# Nanobody variants against Beta-Ig-H3/fasciclin

A proline in one strand of the target, a bacterial Beta-Ig-H3/fasciclin protein, marked the spot where two loops of the starting nanobody met. All structures described here were computed, and every effect on binding was judged from a prediction of the interface rather than measured.

Target sequence: MLKRTLATITVLFASLLFTLPTTAHEHGMAKNDIVDVAVANGSFNTLVAAVKAAGLVETLKGKGPFTVFAPTDEAFAKLPEGTVEMLLKPENKDKLVSVLTYHVLPGKLMAADVVKTEQATTVQGQDVKFQVSGDNVTIDNATIVATDVQAKNGVIHVIDSVLMPK

Starting nanobody: QVQLQESGGGLVQAGGSLRLSCAASGFIDSIALVGWYRQAPGKEREFVAAITLPDLINYADSVKGRFTISRDNAKNTVYLQMNSLKPEDTAVYYCAAATYRGSGGFSYWGQGTQVTVSS

Predicted starting complex, target first:
Amino acid sequence: MLKRTLATITVLFASLLFTLPTTAHEHGMAKNDIVDVAVANGSFNTLVAAVKAAGLVETLKGKGPFTVFAPTDEAFAKLPEGTVEMLLKPENKDKLVSVLTYHVLPGKLMAADVVKTEQATTVQGQDVKFQVSGDNVTIDNATIVATDVQAKNGVIHVIDSVLMPK
Amino acid sequence: QVQLQESGGGLVQAGGSLRLSCAASGFIDSIALVGWYRQAPGKEREFVAAITLPDLINYADSVKGRFTISRDNAKNTVYLQMNSLKPEDTAVYYCAAATYRGSGGFSYWGQGTQVTVSS
């Protein structure tokens, strides 16, 4: 009875995320870049604000392809109180850029590729480590909770915690 | 394939400067990221600095303010200007490239160049 508590429910949730909101419909799925997809989703408001504050919008709208491990607003809420406010201060822009680019890989790494990969080099320059443990796949300390959200210039995987460069 | 060749290492006194070069050849249009990494004897390789596209640069905290990464696209070369060198900077310095091809995170490595900082 309890043997059927499979993390596959998390994978099925990713399938439901492919139903794009109205704003994504206006641009067409083939034309939506990673930033457009994140904005339209509604679960990444803190991430979008951080990307804007870091001056990374045009970078992430670039040719790519990119793989983005996107923390939800709930993932950001797990950070110690005041952390997001500190990172968004203009004097901390370099640190914000470092944190955000640690969530980005060059190239397109689909979920099927992630599970075959021990580590990958981020745009920040340091590696993230992937682990498969039972039904869970992690990147550093975060669990990947939805995968393979397509964009024209890459792919988004949703994570439940913010990654921090070492 | 991408080939990387480091140069510019050597022996320098503490407080001195060196400029490392990383020349890229082969399928260089696929390069997304070039980084500098270093490894001292008996230690793990550590990140130093990285550059993607013309404007996006990251540094390790231990080198901020002393090292500057830059690139010359006409020469397909990435530079690491190292100022205010300390004995702790002694290491073999490697350049590495990640490309947009394949499953992401794919890296090419140079053979390394020795930097030795004497007191």

Residues are numbered sequentially along each chain, not by an antibody scheme. The proline, target Pro106, lay against binder Ala32 in CDR1 and Tyr100 in CDR3. The target segment from Val123 to Gln126 met binder Leu33, CDR2 residues Thr52 and Asn58, and framework residues Tyr37 and Phe47. Each trial was made from, and compared with, the best design so far, called the working design.

## CDR3 and its neighbouring loops

In trial 1, with S103P/F106L in place, the binder was predicted to bind better. Binder Ser103 had hydrogen-bonded to target Asp113, whereas proline made no lasting contact. Binder Leu106, unlike the phenylalanine, rested against target Thr121 and bonded to it through its backbone, while binder Ser107 lost its bond to that threonine. The new packing may have outweighed the losses, but neither mutation was tested alone. Both were carried forward.

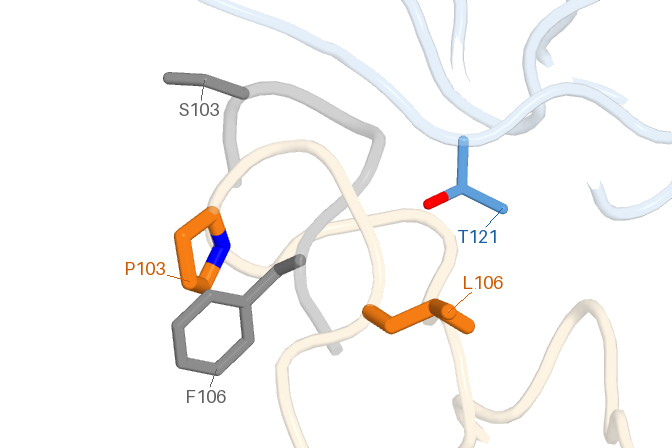
S103P/F106L near target Thr121, with the old binder laid onto the new pose, old side chains in gray, new ones in orange and target residues in blue. Only one of the repeated predictions is pictured each time, with dashes for its possible hydrogen bonds; a bond that most other predictions lack is treated as absent in the text.

In trial 2, the predicted effect of A32L/L56W/Y100N/G105S was a large drop in target engagement. Binder Leu56 had fitted against the target's Leu56, Val97 and Thr101, and binder Tyr100 had covered target Gly64, Pro65 and Pro106. Tryptophan may have crowded the first patch, and asparagine may have left the second uncovered, but the variant could not be placed reliably. It was discarded.

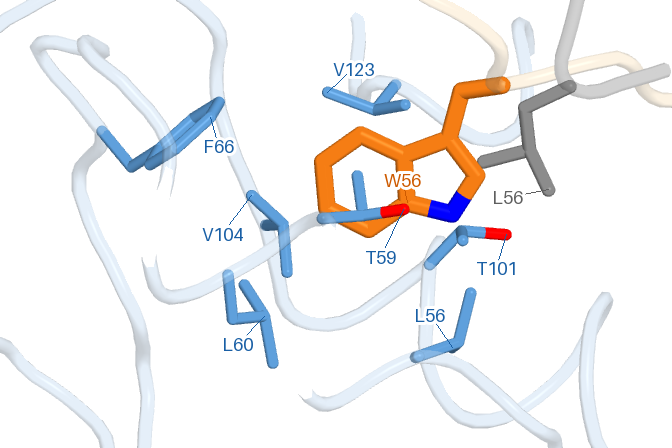
L56W with target residues including Leu56, Thr59, Phe66 and Thr101.

Under L33I/T52I/Y100P/G105S, in trial 3, the modelled interface became much weaker. Binder Leu33 and Thr52 had both leaned on target Val123, and the variant's own contacts were uncertain. Proline at binder position 100 removed an aromatic ring and constrained the backbone, although its effect could not be separated from the others. The working design stood.

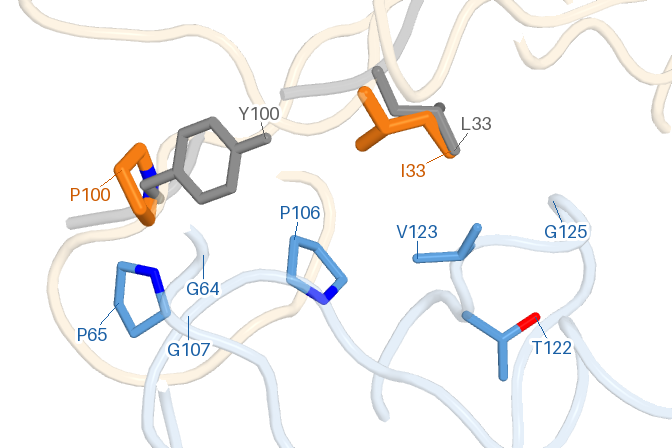
Y100P and L33I with target residues including Gly64, Pro65, Pro106 and Val123.

R101D, in trial 4, appeared to improve predicted binding and was kept. Neither arginine nor aspartate held a steady contact with the target, though binder Leu56 exchanged target Thr101 for Thr59. Reversing the charge may have altered long-range electrostatics or the shape of CDR3, but direct contacts did not explain the gain.

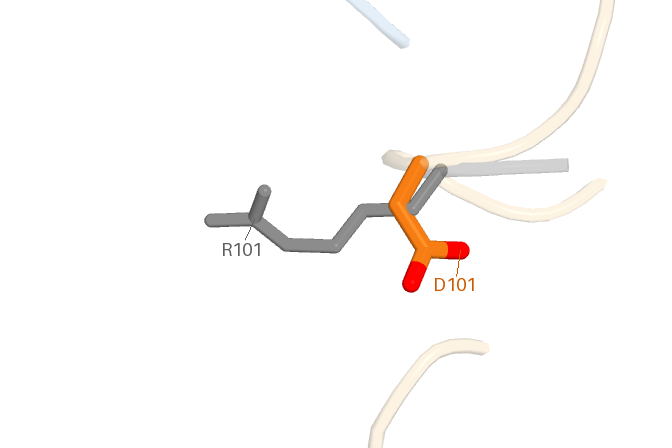
R101D, with no target residue close enough to be drawn.

With G104N in place in trial 5, the binder was expected to bind better. The glycine had shared a backbone-to-backbone hydrogen bond with target Thr121, whereas asparagine only grazed target Leu109, Thr117, Gln119 and Ala120. That trade offered no clear reason for the improvement. The mutation joined the working design.

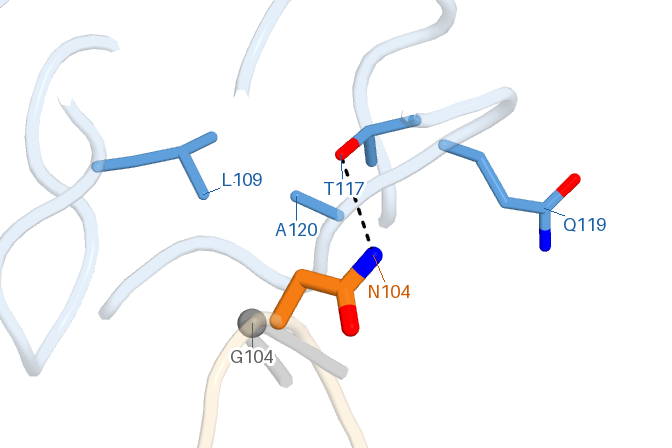
G104N with target Leu109, Thr117, Gln119 and Ala120.

## CDR2 and the target helices

In trial 6, P54N sharply reduced computed target engagement. Neither residue made a stable contact, but binder Thr52 lost target Val123 and binder Leu56 lost target Thr59. Asparagine may have loosened CDR2 without supplying a contact in return. The proline was retained.

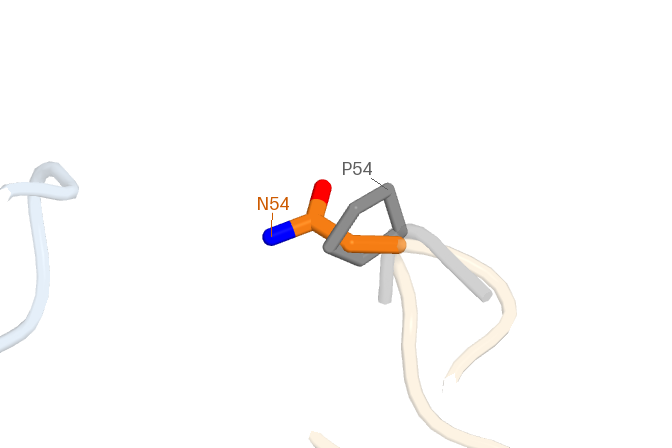
P54N, with no target residue near enough to be shown.

Under N58R, in trial 7, the interface was predicted to become far weaker. Binder Asn58 had hydrogen-bonded to target Thr101 while lying against Gln124. Arginine kept Gln124 and reached target Val97, Ser98 and the backbone of Asp94, but gave up the Thr101 bond. Binder Phe47 also lost target Gln124, and binder Leu56 lost Thr59. A short amide therefore seemed to suit this spot better than a long, charged side chain with more partners, and asparagine stayed.

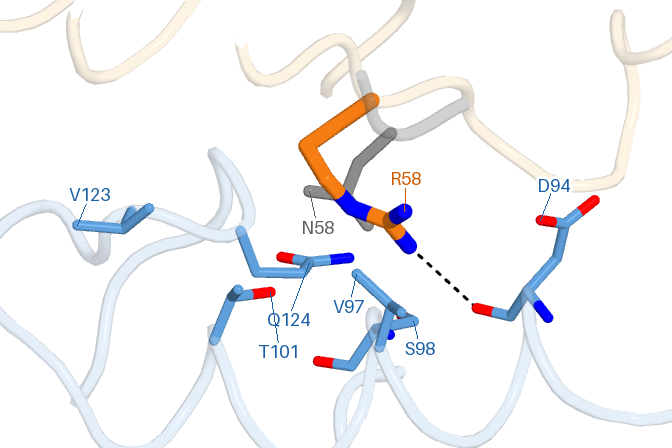
N58R with target Asp94, Val97, Ser98, Thr101, Val123 and Gln124.

A50V/N58G/Y100M/G105P, in trial 8, appeared to impair predicted binding severely and was dropped. No dependable arrangement of the complex emerged. The mutations removed both the amide that bonded to target Thr101 and the ring that covered target Pro65 and Pro106. They also enlarged binder Ala50 and Gly105, which had only skimmed the target. Any of these changes could have contributed.

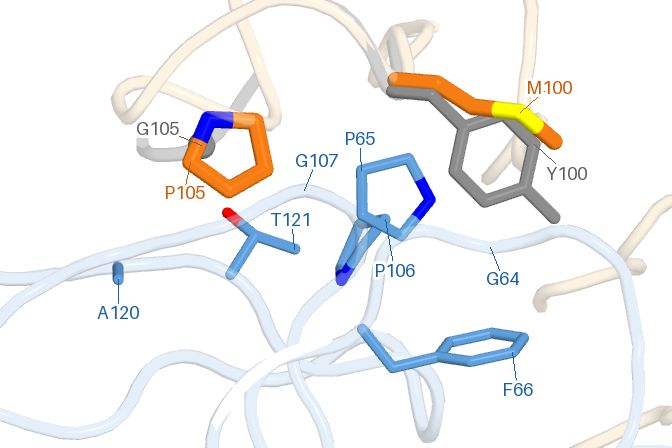
Y100M and G105P, laid onto the earlier design's pose, with target residues including Pro65, Pro106 and Thr121.

With L56I/N58L/Y100F/L106H in place in trial 9, the binder was predicted to bind much worse. Binder Ile56 only brushed the helical patch where leucine had packed. Binder Leu58 met target Ser98 and Gln124, but its side chain could not hydrogen-bond to Thr101, and binder His106 lost the hold on target Thr121. Binder Phe100 kept the tyrosine's partners and added target Phe66, suggesting that the damage lay elsewhere. The set was rejected.

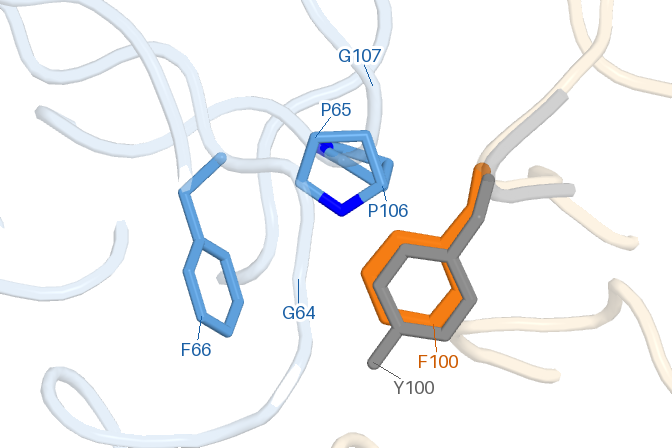
Y100F with target Gly64, Pro65, Phe66, Pro106 and Gly107.

In trial 10, T52S/N58Q/Y100K/G105A left computed engagement far below that of the working design. Binder Ser52 scarcely reached target Val123, and binder Lys100 left the proline surface to graze target Gly107. Binder Gln58 missed the bond to target Thr101 despite retaining an amide, hinting that length mattered as well as polarity. Binder Asn104 gained hydrogen bonds to target Pro106 and Thr121, which evidently did not compensate. None of the mutations was kept.

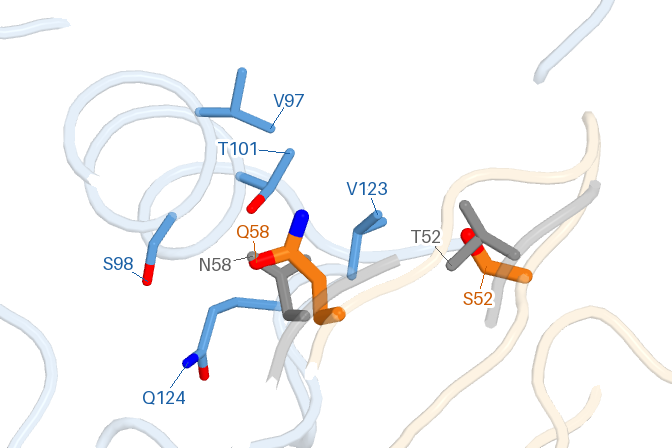
N58Q and T52S with target Val97, Ser98, Thr101, Val123 and Gln124.

Under A32V/T52Y/L56H/N58Y, in trial 11, the modelled interface weakened greatly, and the binder's position became uncertain. The original residues had met target Pro106, Val123, Leu56 and Thr101, respectively. Three new rings in CDR2 may have been too bulky for surfaces that had accommodated compact side chains. The working design was unchanged.

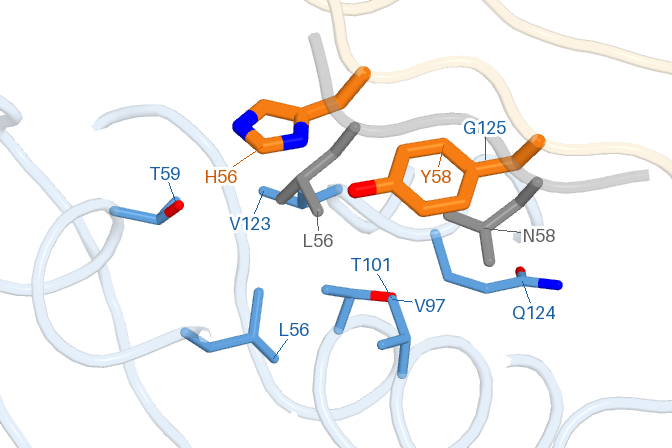
N58Y and L56H with target residues including Leu56, Thr59, Thr101 and Gln124.

## The CDR3 tip and the flanks of the site

P103I/N104L, in trial 12, appeared to harm predicted binding greatly and was set aside. Binder Ile103 gained packing against target Leu109 where proline had none, while binder Leu104 kept only the asparagine's faint touch on target Gln119. These contacts did not account for so large a loss. Proline and asparagine both suit turns, so the loop's shape may have suffered.

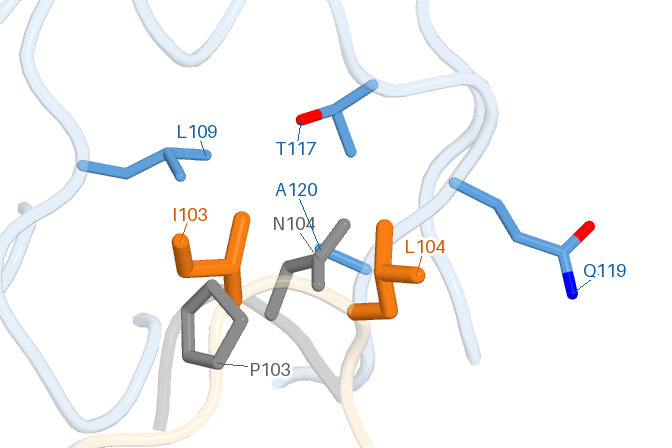
N104L and P103I with target Leu109, Thr117, Gln119 and Ala120.

With T99M/P103M in place in trial 13, the binder was expected to bind worse. Binder position 99 still only brushed target Pro106, and position 103 still had no steady partner, so the contacts gave no explanation. As in the preceding trial, losing the proline's rigidity was a possible cost. The pair was not retained.

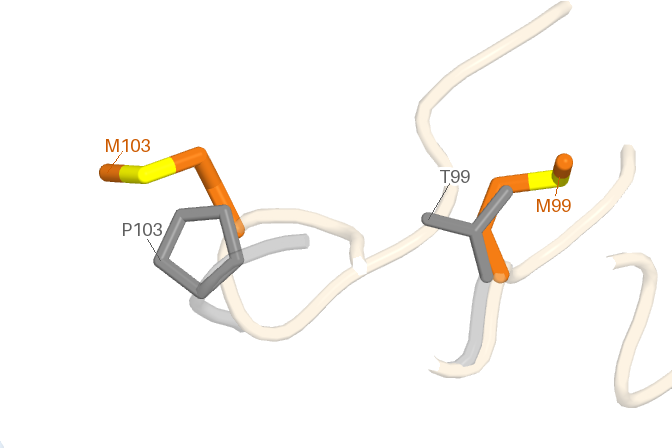
P103M and T99M, with no target residue close enough to be drawn.

In trial 14, P54R/A98Q/Y100F/N104G raised predicted engagement above that of the working design. Binder Arg54 reached target Glu58 and Thr59 where proline had no partner, putting a positive charge near an acidic residue. Binder Gln98 packed against target Thr121, whereas alanine had only grazed Pro106, and binder Phe100 again added target Phe66.

With glycine restored at binder position 104, CDR3 seemed to resettle: its Pro103 met target Asp113, and its Gly105 formed a backbone-to-backbone hydrogen bond with target Pro106. Binder Thr52 and Leu106 lost their packing against target Val123 and Thr121, respectively. No single mutation could be credited, and all four were carried forward.

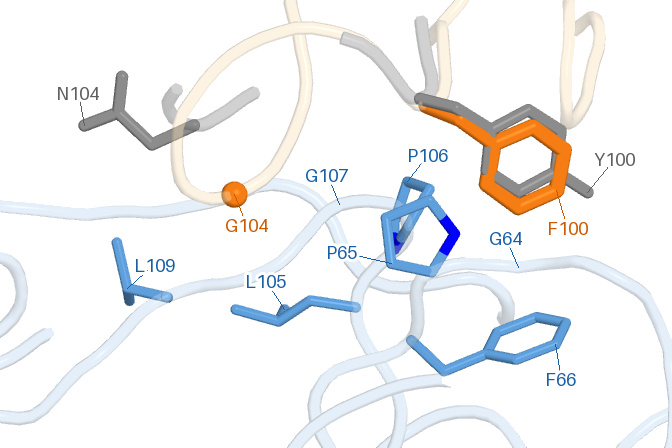
Y100F and N104G with target residues including Pro65, Phe66, Pro106 and Leu109.

Under A50H, in trial 15, the interface was predicted to become much weaker. Binder Ala50 had sat just within reach of target Gln124 and Gly125, the loop held by the nanobody framework. A histidine ring probably lacked room there, although the variant gave no trustworthy structure to confirm this. Alanine was retained.

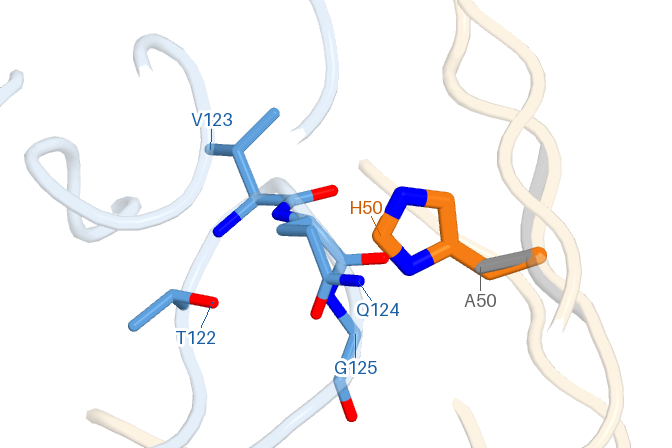
A50H, laid onto the earlier design's pose, with target Thr122, Val123, Gln124 and Gly125.

## The whole interface

The best design overall came from trial 14 and was predicted to bind far better than the start, from which it differed by P54R/A98Q/Y100F/R101D/S103P/F106L.

Final sequence: QVQLQESGGGLVQAGGSLRLSCAASGFIDSIALVGWYRQAPGKEREFVAAITLRDLINYADSVKGRFTISRDNAKNTVYLQMNSLKPEDTAVYYCAAQTFDGPGGLSYWGQGTQVTVSS

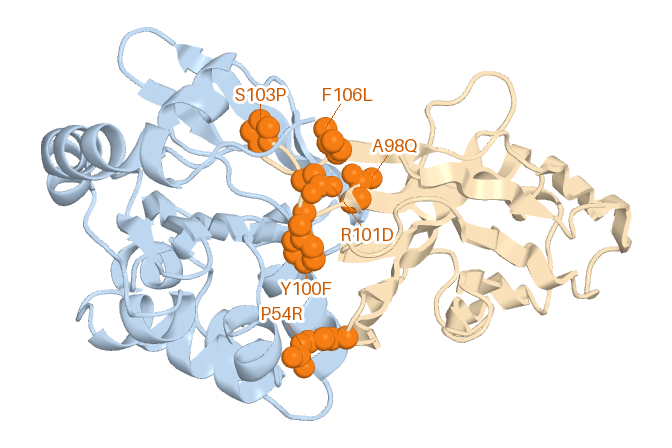
The final complex, with the target in pale blue, the binder in pale orange and side chains that differ from the start as orange spheres.

The predictions favored a binder that held the target's Val123 to Gln126 segment with Leu33, Tyr37 and Phe47, beside a small residue at binder position 50. They favored an aromatic ring at binder position 100 over target Pro65 and Pro106, with Ala32 alongside, although position 100 was never varied alone. Along the target helices, the preferred binder offered Asn58 to Thr101, Leu56 to the target's Leu56 and Thr59, Arg54 to Glu58, and Lys64 in a salt bridge with Asp94. Its CDR3 carried Asp101, Gln98 against target Thr121, and a proline and glycine tip whose backbone bonded to target Pro106.

Single mutations argued against histidine at binder position 50, asparagine at 54 and arginine at 58. With less certainty, combined mutations argued against crowding CDR2 with rings, removing the aromatic ring at 100, or placing larger hydrophobic residues at the CDR3 tip. Overall, the predictions favored a close fit and a well-placed hydrogen bond to target Thr101 over added bulk.